Q: What is the target, and where does the nanobody sit?

A: It is a tRNA ligase phosphodiesterase domain-containing protein from an unclassified Trichocoleus, possibly just one domain. The site is largely helical and rich in tryptophan. All structures and binding effects here are inferred by computation, not observed.

Q: The target sequence is MKGILWARLQSNLLLNPLYPNGQPHHITLRYGADRRWWFWLEGVHFVAVAQELAHNRRVQAIAVQLPWWVKILCTNPHPHITLSWIDGAKAKESNEMLSQPHTSFPIRLAVECRIEFKLFHD

The starting nanobody, our first parent sequence, is QVQLQESGGGLVQAGGSLRLSCAASGSLGTNYPMGWYRQAPGKQREFVAISFAGFTRYAGSVKGRFTISRDNAKNTVYLQMNSLEPEDTAVYYCNVIDNGDFYWGQGTQVTVSA

Predicted structure:
């Protein structure tokens, strides 16, 4: 029962995409998680703070500040929402982009989230 | 490293009650999930209850009968088990999640006789 523990966005973000692919959808908390250990989080709501609109030549992402109790659940050192990407790029490139020098704009938006578990093969 | 010590298991008749305790020690942060899982003979370990950040969650099979509570000053979690049924017979494991890693106690046997 492997999959992704993620926080699904519960509202639309009114941010302009730079690239033709993608839409804001979720914040990944744990990739490759076993649902037997994490399903008790399903349906929990929280508010994150979008604090940076970031991009490089391939992907655009929103860096978020998580509540402390969500952050301790998150394996990603750079929690984020992937907003858009060029043809041939993938959303997962946001991780590398955020760990390297990139173009950055400060923002401040409340993001309503609901924790879900996405099974692989669904 | 985290160490967990369970107590309170035993033999009880159906309809009876038991209270389990689990004390956590070692290099723990200040805010971590603590909970209970159980494993019956020939079955997989299953979720029972968890306490974290001011909220609690229960497995459907125990909701309304079991109550989890927590004493943060003692790093101790309790499981009050009421209206016990023979199907509750299992080894009950204390669990702590710290920095995304799962820590388990050695387990305490609960046996519910008809």
């Amino acid at each position: 029962m492997k999959g992704i523990l993620w926080a699904r966005l519960q509202s639309n973000l009114l941010l302009n995409p730079l690239y033709p692919n993608g839409q804001p959808h979720h914040i990944t908390l744990r990739y490759g998680a076993d649902r037997r250990w994490w399903f008790w989080l399903e349906g929990v709501h929280f508010v994150a703070v979008a604090q940076e609109l970031a991009h490089n030549r391939r992907v655009q992402a929103i860096a978020v500040q998580l509540p402390w109790w969500v952050k301790i659940l998150c394996t990603n050192p750079h929690p984020h929402i992937t907003l858009s990407w060029i043809d041939g790029a993938k959303a997962k490139e946001s991780n590398e982009m955020l760990s390297q020098p990139h173009t950055s704009f400060p923002i401040r938006l409340a993001v309503e989230c609901r924790i879900e578990f996405k099974l692989f093969h669904d | 490293q985290v160490q967990l010590q369970e107590s309170g298991g035993g033999l009880v008749q159906a309809g009876g009650s038991l209270r389990l305790s689990c004390a956590a020690s070692g290099s723990l942060g200040t805010n971590y999930p603590m909970g209970w899982y159980r494993q019956a003979p020939g079955k997989q370990r299953e979720f029972v209850a968890i306490s974290f950040a001011g909220f609690t969650r229960y497995a459907g099979s125990v909701k309304g009968r079991f109550t989890i509570s927590r004493d943060n000053a003692k790093n101790t979690v309790y499981l009050q088990m009421n209206s016990l049924e023979p199907e509750d017979t299992a080894v009950y494991y204390c669990n702590v999640i710290d920095n995304g890693d799962f820590y388990w106690g050695q387990g305490t046997q609960v046996t519910v006789s008809a």

Numbering runs sequentially along each chain. In the binder's CDR3, G100 makes a backbone hydrogen bond to target R30. What does G100S do?

A: Computed binding is essentially unchanged, so the parent sequence stays. Serine keeps the bond, which needs no side chain.

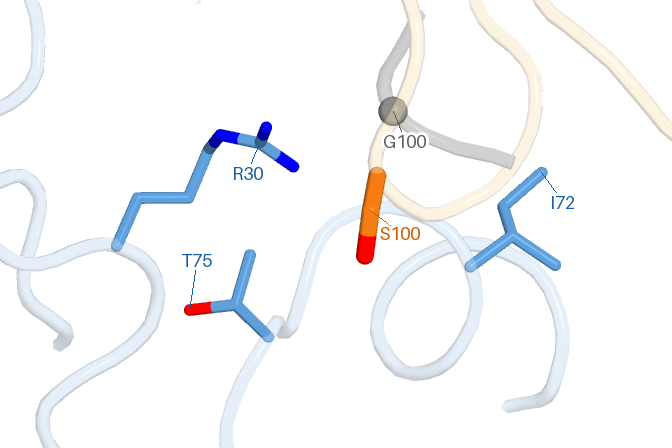
G100S beside target R30, I72 and T75, with the old side chain gray, the new one orange and target residues blue. The close-ups each come from a single predicted structure, whose polar contacts are dashed; the text goes by what most predictions agree on, which may be fewer bonds.

Q: What about P33F/R57K/F102D? P33 in CDR1 rests on target W40, R57 in CDR2 grazes target W40 and E42 to V44, and F102 in CDR3 lies against target W37 and W38.

A: This variant is predicted to bind more weakly, and its placement is uncertain. Aspartate may suit the tryptophans poorly, but no substitution is isolated.

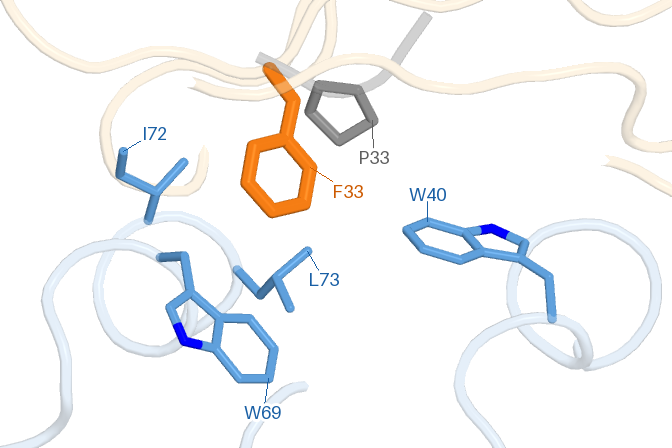
P33F with target W40, W69, I72 and L73.

Q: And F52T/R57F/G100E? F52, in CDR2, touches target W40, W69 and I72.

A: Computed binding goes down sharply, with no reliable binding geometry. Losing the ring at binder position 52 is one possible cause.

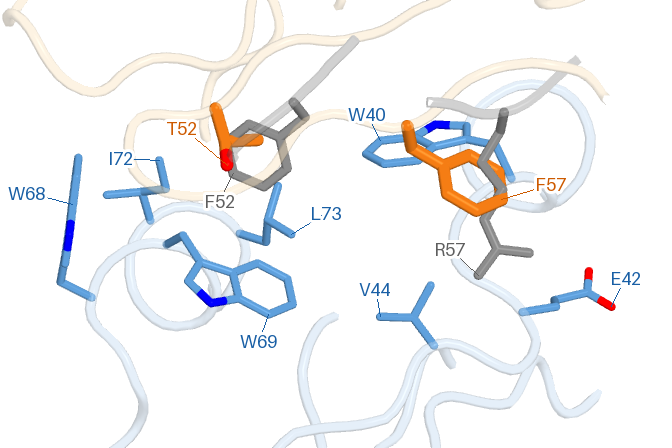
F52T/R57F near target W40, E42, W69 and I72.

Q: Next is F55L/I97V/F102H. F55 in CDR2 contacts target W40, I97 in CDR3 target W38 and W40, and F102 target W37 and W38.

A: Predicted binding holds steady, and the parent sequence stays. L55 and V97 lose target W40, while H102 keeps both its tryptophans and hydrogen-bonds to the backbone of target W37, perhaps compensating.

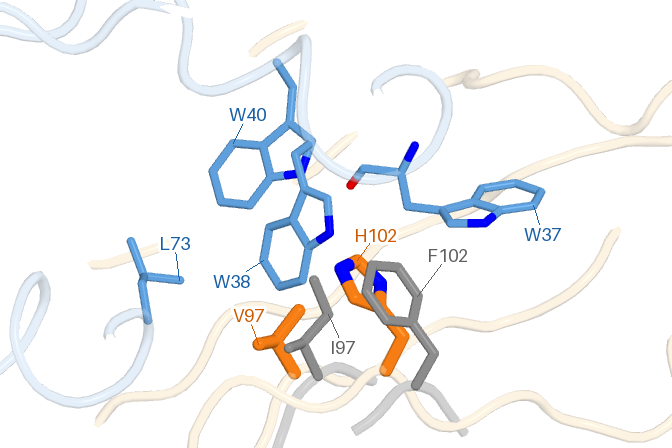
F102H/I97V with target W37, W38, W40 and L73.

Q: How does I50V/A53Y/R57Q fare? In CDR2, I50 leans on target W40, and A53 on target W68 and W69.

A: It is predicted to bind more weakly. Tyrosine might crowd the space alanine fills, though the modelled arrangement is too uncertain to tell.

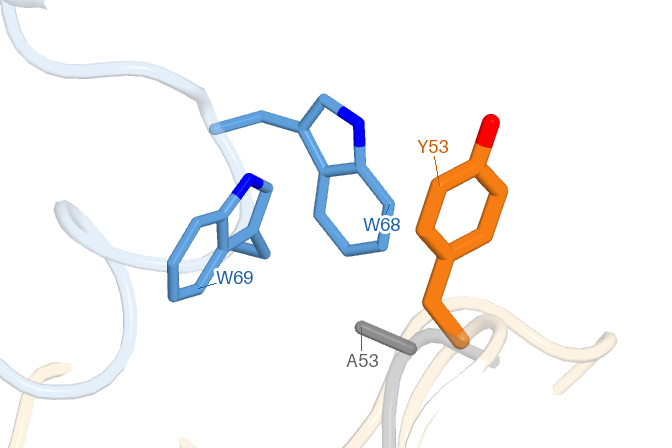
A53Y beside target W68 and W69.

Q: And N31E/F55L/R57E? N31, in CDR1, sits against target W68.

A: Computed binding goes far down, with no dependable placement. E57 would bring negative charge near target E42, which could be repulsive.

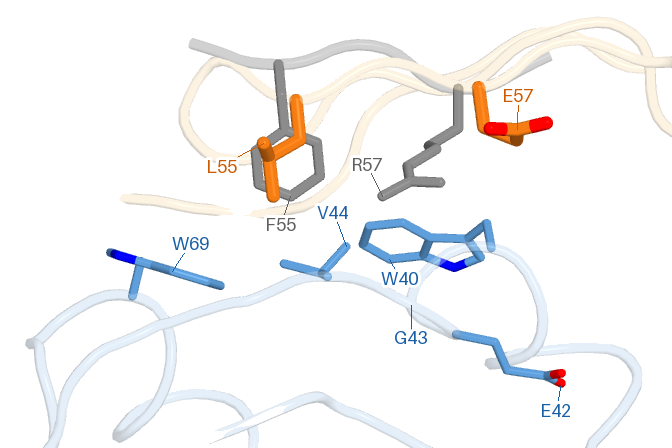
R57E/F55L near target W40, E42 and V44.

Q: What of P33Y/A53G/F102I? The old residues touch target W40, W68/W69 and W37/W38, respectively.

A: This variant is predicted to bind more tightly and becomes the parent sequence. Y33 reaches target W40, I72 and L73 and hydrogen-bonds to the backbone of target W69, while G53 and I102 make no lasting contact. A ring with a polar tip plausibly suits this hydrophobic patch, though the three substitutions share the credit.

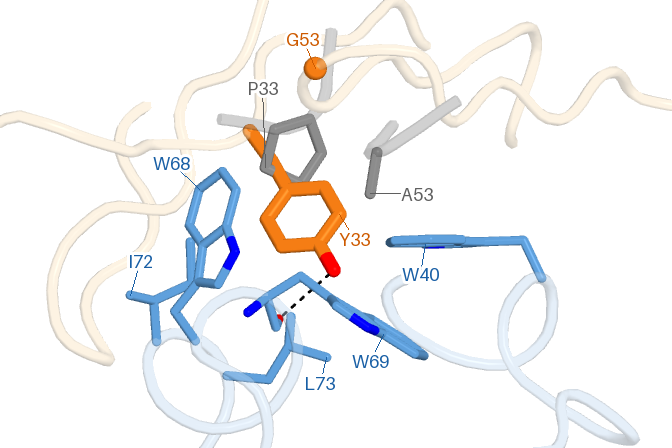
P33Y/A53G with target W40, W68, W69, I72 and L73.

Q: What does G100S do here, where G100's backbone bonds to both target R30 and I72?

A: Computed binding goes up, and serine is carried forward. S100 only brushes target R30 and T75, but the backbones of binder D98 and N99 take over the bonds to target R30 and I72. The loop seems to settle differently, so serine's effect probably depends on its surroundings.

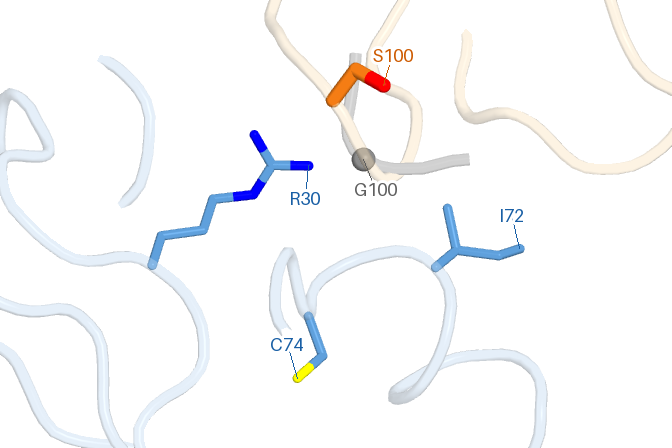
G100S near target R30, I72 and C74.

Q: Then N31H/F52L/D98G? N31 now touches target W68 and I72, F52 contacts target W69, and D98's backbone bonds to target R30.

A: Predicted binding is about level, so none is kept. H31 retains both contacts and L52 covers target W68, W69 and I72, perhaps offsetting the hydrogen bonds lost at binder positions 98 and 99.

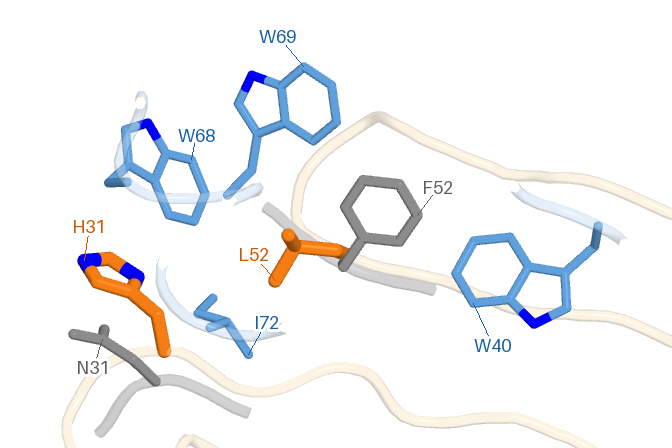
F52L/N31H with target W40, W68, W69 and I72.

Q: And D101E, where CDR3's D101 only skims target R30?

A: Computed binding hardly moves, and the parent sequence stands. E101 has no stable contact. The backbone bonds to target R30 and I72 pass to binder S100, apparently an even exchange.

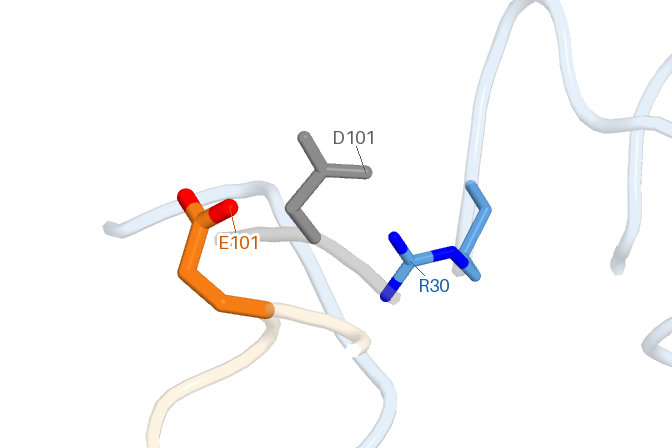
D101E beside target R30.

Q: What about N31L/N99R/D101E? N99 lies against target I72 and shares a backbone bond with it.

A: Tighter binding is predicted, making this the parent sequence. L31 touches target W68, R99 grazes target I72, and binder S100 holds both backbone bonds. D101E alone gives that same shift without benefit, so the other substitutions probably matter, perhaps through leucine's hydrophobic fit against tryptophan.

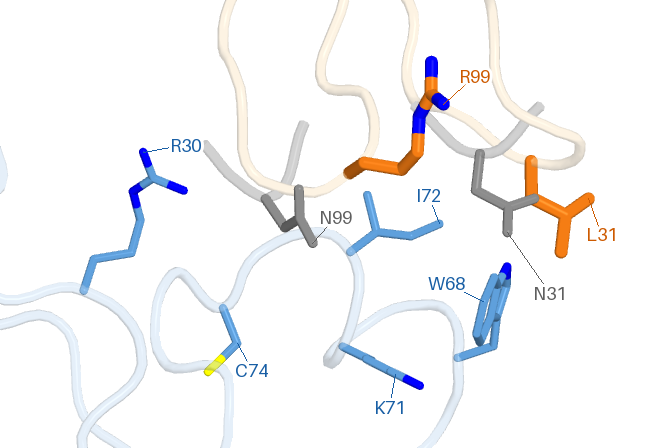
N99R/N31L near target R30, W68 and I72.

Q: L28, in CDR1, has no regular contact with the target. What does L28I do?

A: Predicted binding is much the same, and it is not kept. I28 is also out of contact. Binder Y32 gains target W69 as F52 loses it, suggesting a balanced rearrangement.

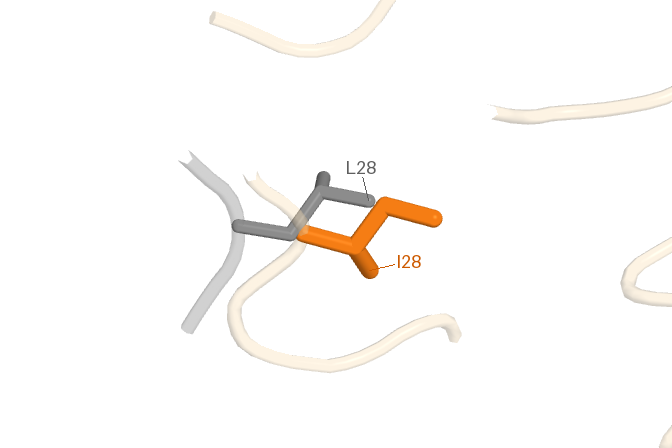
L28I, with no target residue close enough to draw.

Q: And I50M/F52I/I97W? I50 touches target W40, F52 target W69 and I72, and I97 target W38 and L73.

A: It is predicted to bind much more weakly, without a trustworthy placement. Tryptophan may be too bulky at binder position 97, but the other substitutions also alter hydrophobic contacts.

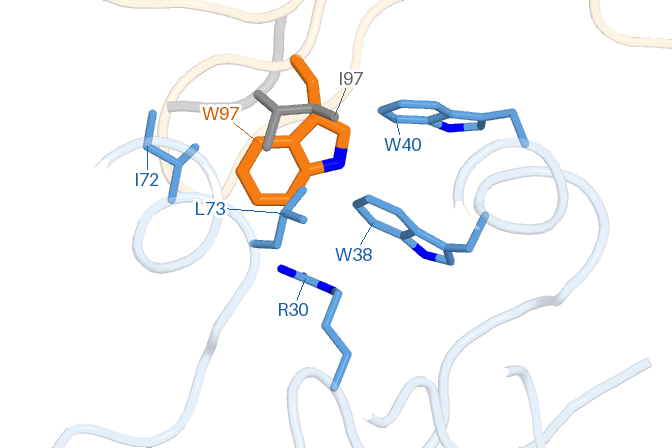
I97W among target W38, W40, I72 and L73.

Q: What happens with F55N alone, given that F55 rests on target W40?

A: Computed binding goes down. N55 makes no steady contact, and binder R57 settles against that tryptophan. Losing aromatic contact is the likely cost in this parent sequence.

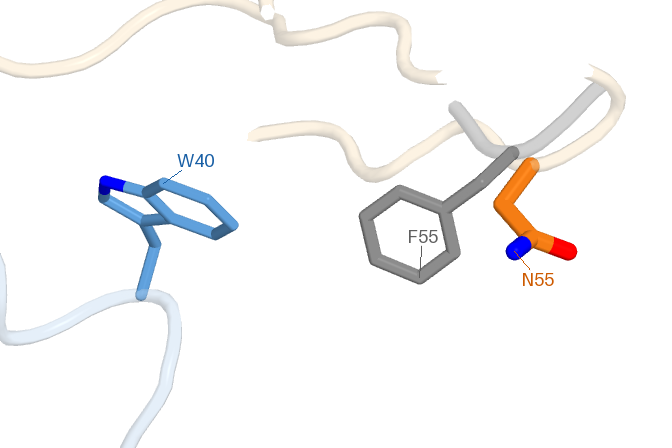
F55N beside target W40.

Q: Next, I50Y/R57V/I102L. I50 contacts target W40, R57 now hydrogen-bonds to that residue's backbone, and I102 now touches target W37 and W38.

A: Much weaker binding is predicted. All three still touch the same tryptophans, but valine cannot make arginine's hydrogen bond. That loss, or crowding by tyrosine, may be responsible.

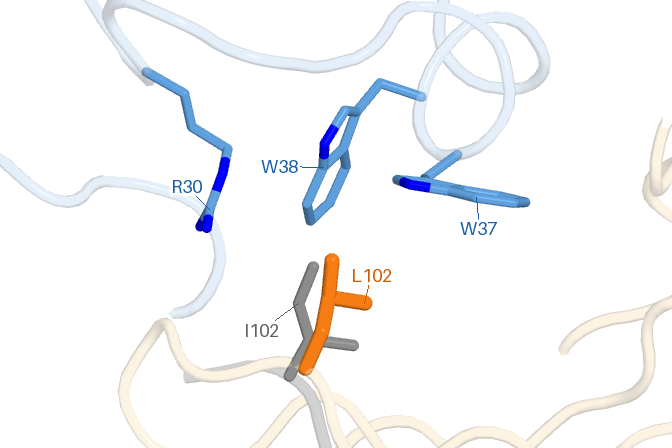
I102L with target R30, W37 and W38.

Q: And Y32A/F52H/S100L? Y32 in CDR1 grazes target I72, F52 contacts target W69 and I72, and S100 touches target T75 besides making its two backbone bonds.

A: Computed binding goes down steeply. A32 and H52 keep their predecessors' contacts, but L100 retains only target T75. A bulky residue there may pull the loop's backbone away from its partners.

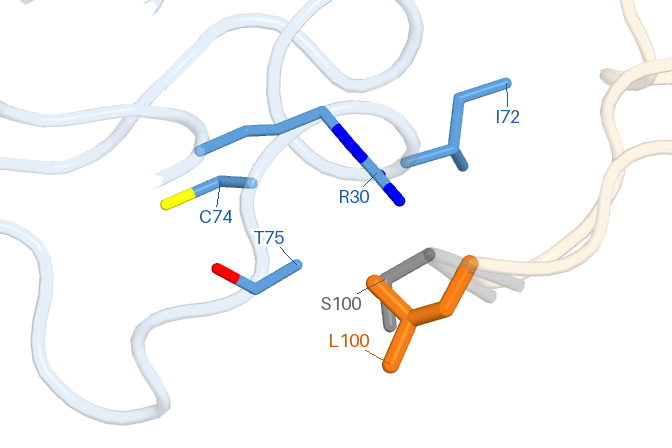
S100L near target R30, I72, C74 and T75.

Q: How about L28I/F55N/D98Y? L28 is out of contact, F55 lies on target W40, and D98 just brushes target I72.

A: The variant is predicted to bind more tightly and becomes the parent sequence. None of the new residues touches the target consistently, but binder Y32 gains target W68 and W69, and framework Y37 moves its hydrogen bond from target W40 to the backbone of target R36. Since L28I alone is neutral and F55N alone unfavorable, D98Y or the combination presumably acts indirectly.

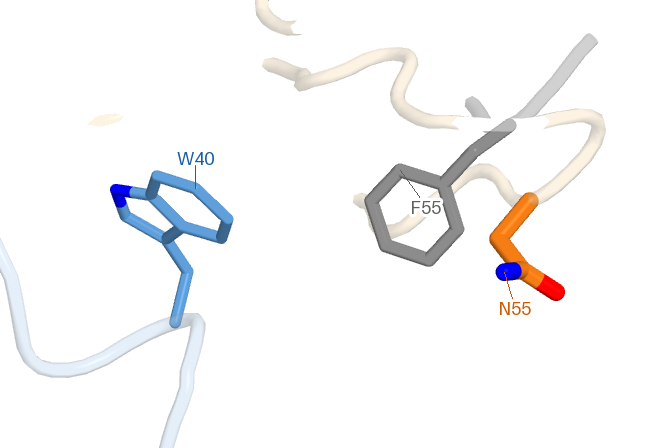
F55N next to target W40.

Q: What about Y32H/Y33G/I102T? Y32 lies on target W68 and W69, and I102 on target W37 and W38. Y33 spans target W40, W69, I72 and L73, with its hydrogen bond to target W69.

A: Computed binding goes down a long way. G33 loses its hold, H32 only grazes target I72, and T102 keeps just target W38. Stripping so much hydrophobic contact is the probable cause.

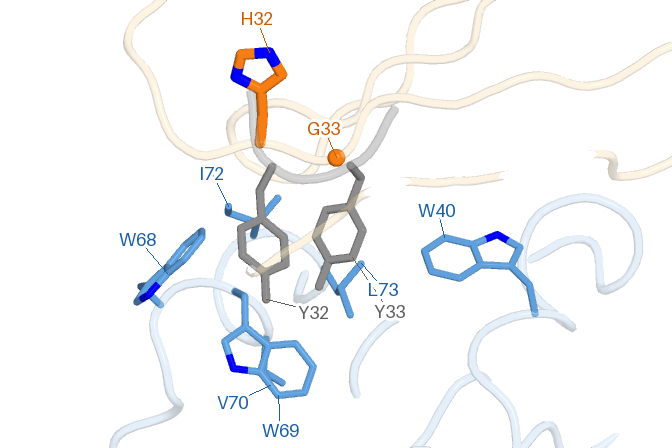
Y33G/Y32H with target W40, W68, W69, I72 and L73.

Q: And Y32H/Y33L/R99F, replacing the same tyrosines and R99, which skims target I72?

A: This too is predicted to bind far more weakly. L33 touches target W68, I72 and L73 but lacks target W40 and the hydrogen bond, while H32 and F99 make only glancing contact. Leucine may be an inadequate replacement, although Y32H could explain much of both declines.

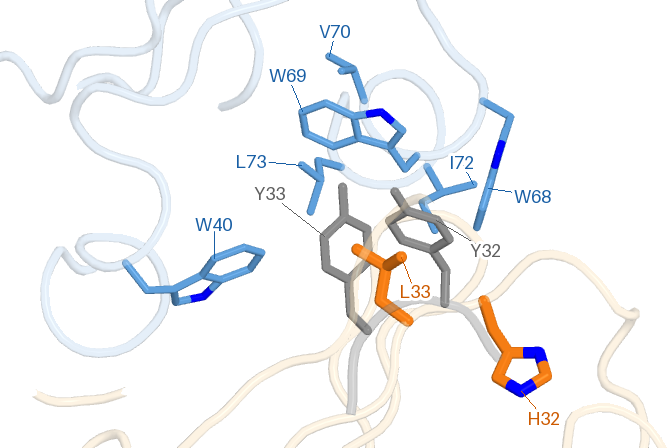
Y33L/Y32H with target W40, W68, W69, I72 and L73.

Q: Which design is best overall?

A: The one combining L28I/N31L/P33Y/A53G/F55N/D98Y/N99R/G100S/D101E/F102I. It is predicted to bind far more tightly than the start, with a confidently modelled interface.

Its sequence is QVQLQESGGGLVQAGGSLRLSCAASGSIGTLYYMGWYRQAPGKQREFVAISFGGNTRYAGSVKGRFTISRDNAKNTVYLQMNSLEPEDTAVYYCNVIYRSEIYWGQGTQVTVSA

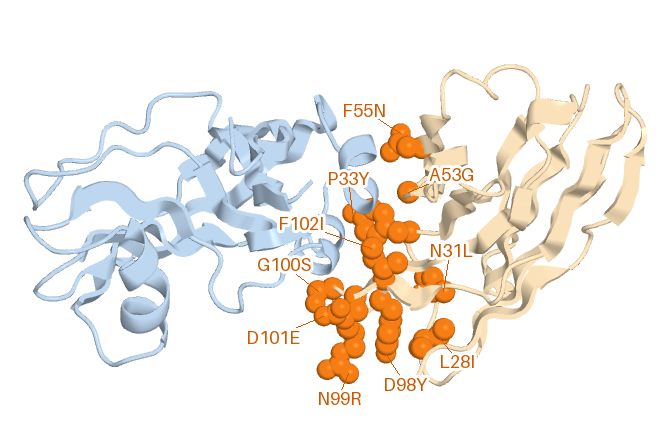
The final complex, with the target pale blue, the binder pale orange and side chains that differ from the start as orange spheres.

Q: What does this target want from a binder?

A: The predictions favor hydrophobic cover for its tryptophans, backed by hydrogen bonds to its backbone. Binder Y32 covers target W68 and W69, while Y33 bridges target W40, W69, I72 and L73 and adds a hydrogen bond. Binder F47, I50, F52 and I97 surround target W40, and Y37, R45, I102 and W104 meet target W37. Binder R57 bonds to the backbone of target W40 and E42, and a small residue at binder position 100 appears to let CDR3's backbone engage target R30 and I72.

They disfavor replacing both CDR1 tyrosines, changing I50 or R57, and putting bulky side chains at binder positions 97 or 100. Those warnings come from combined substitutions, so individual blame is uncertain. G100S and F55N also show that a substitution's predicted effect needs rechecking whenever the surrounding sequence changes.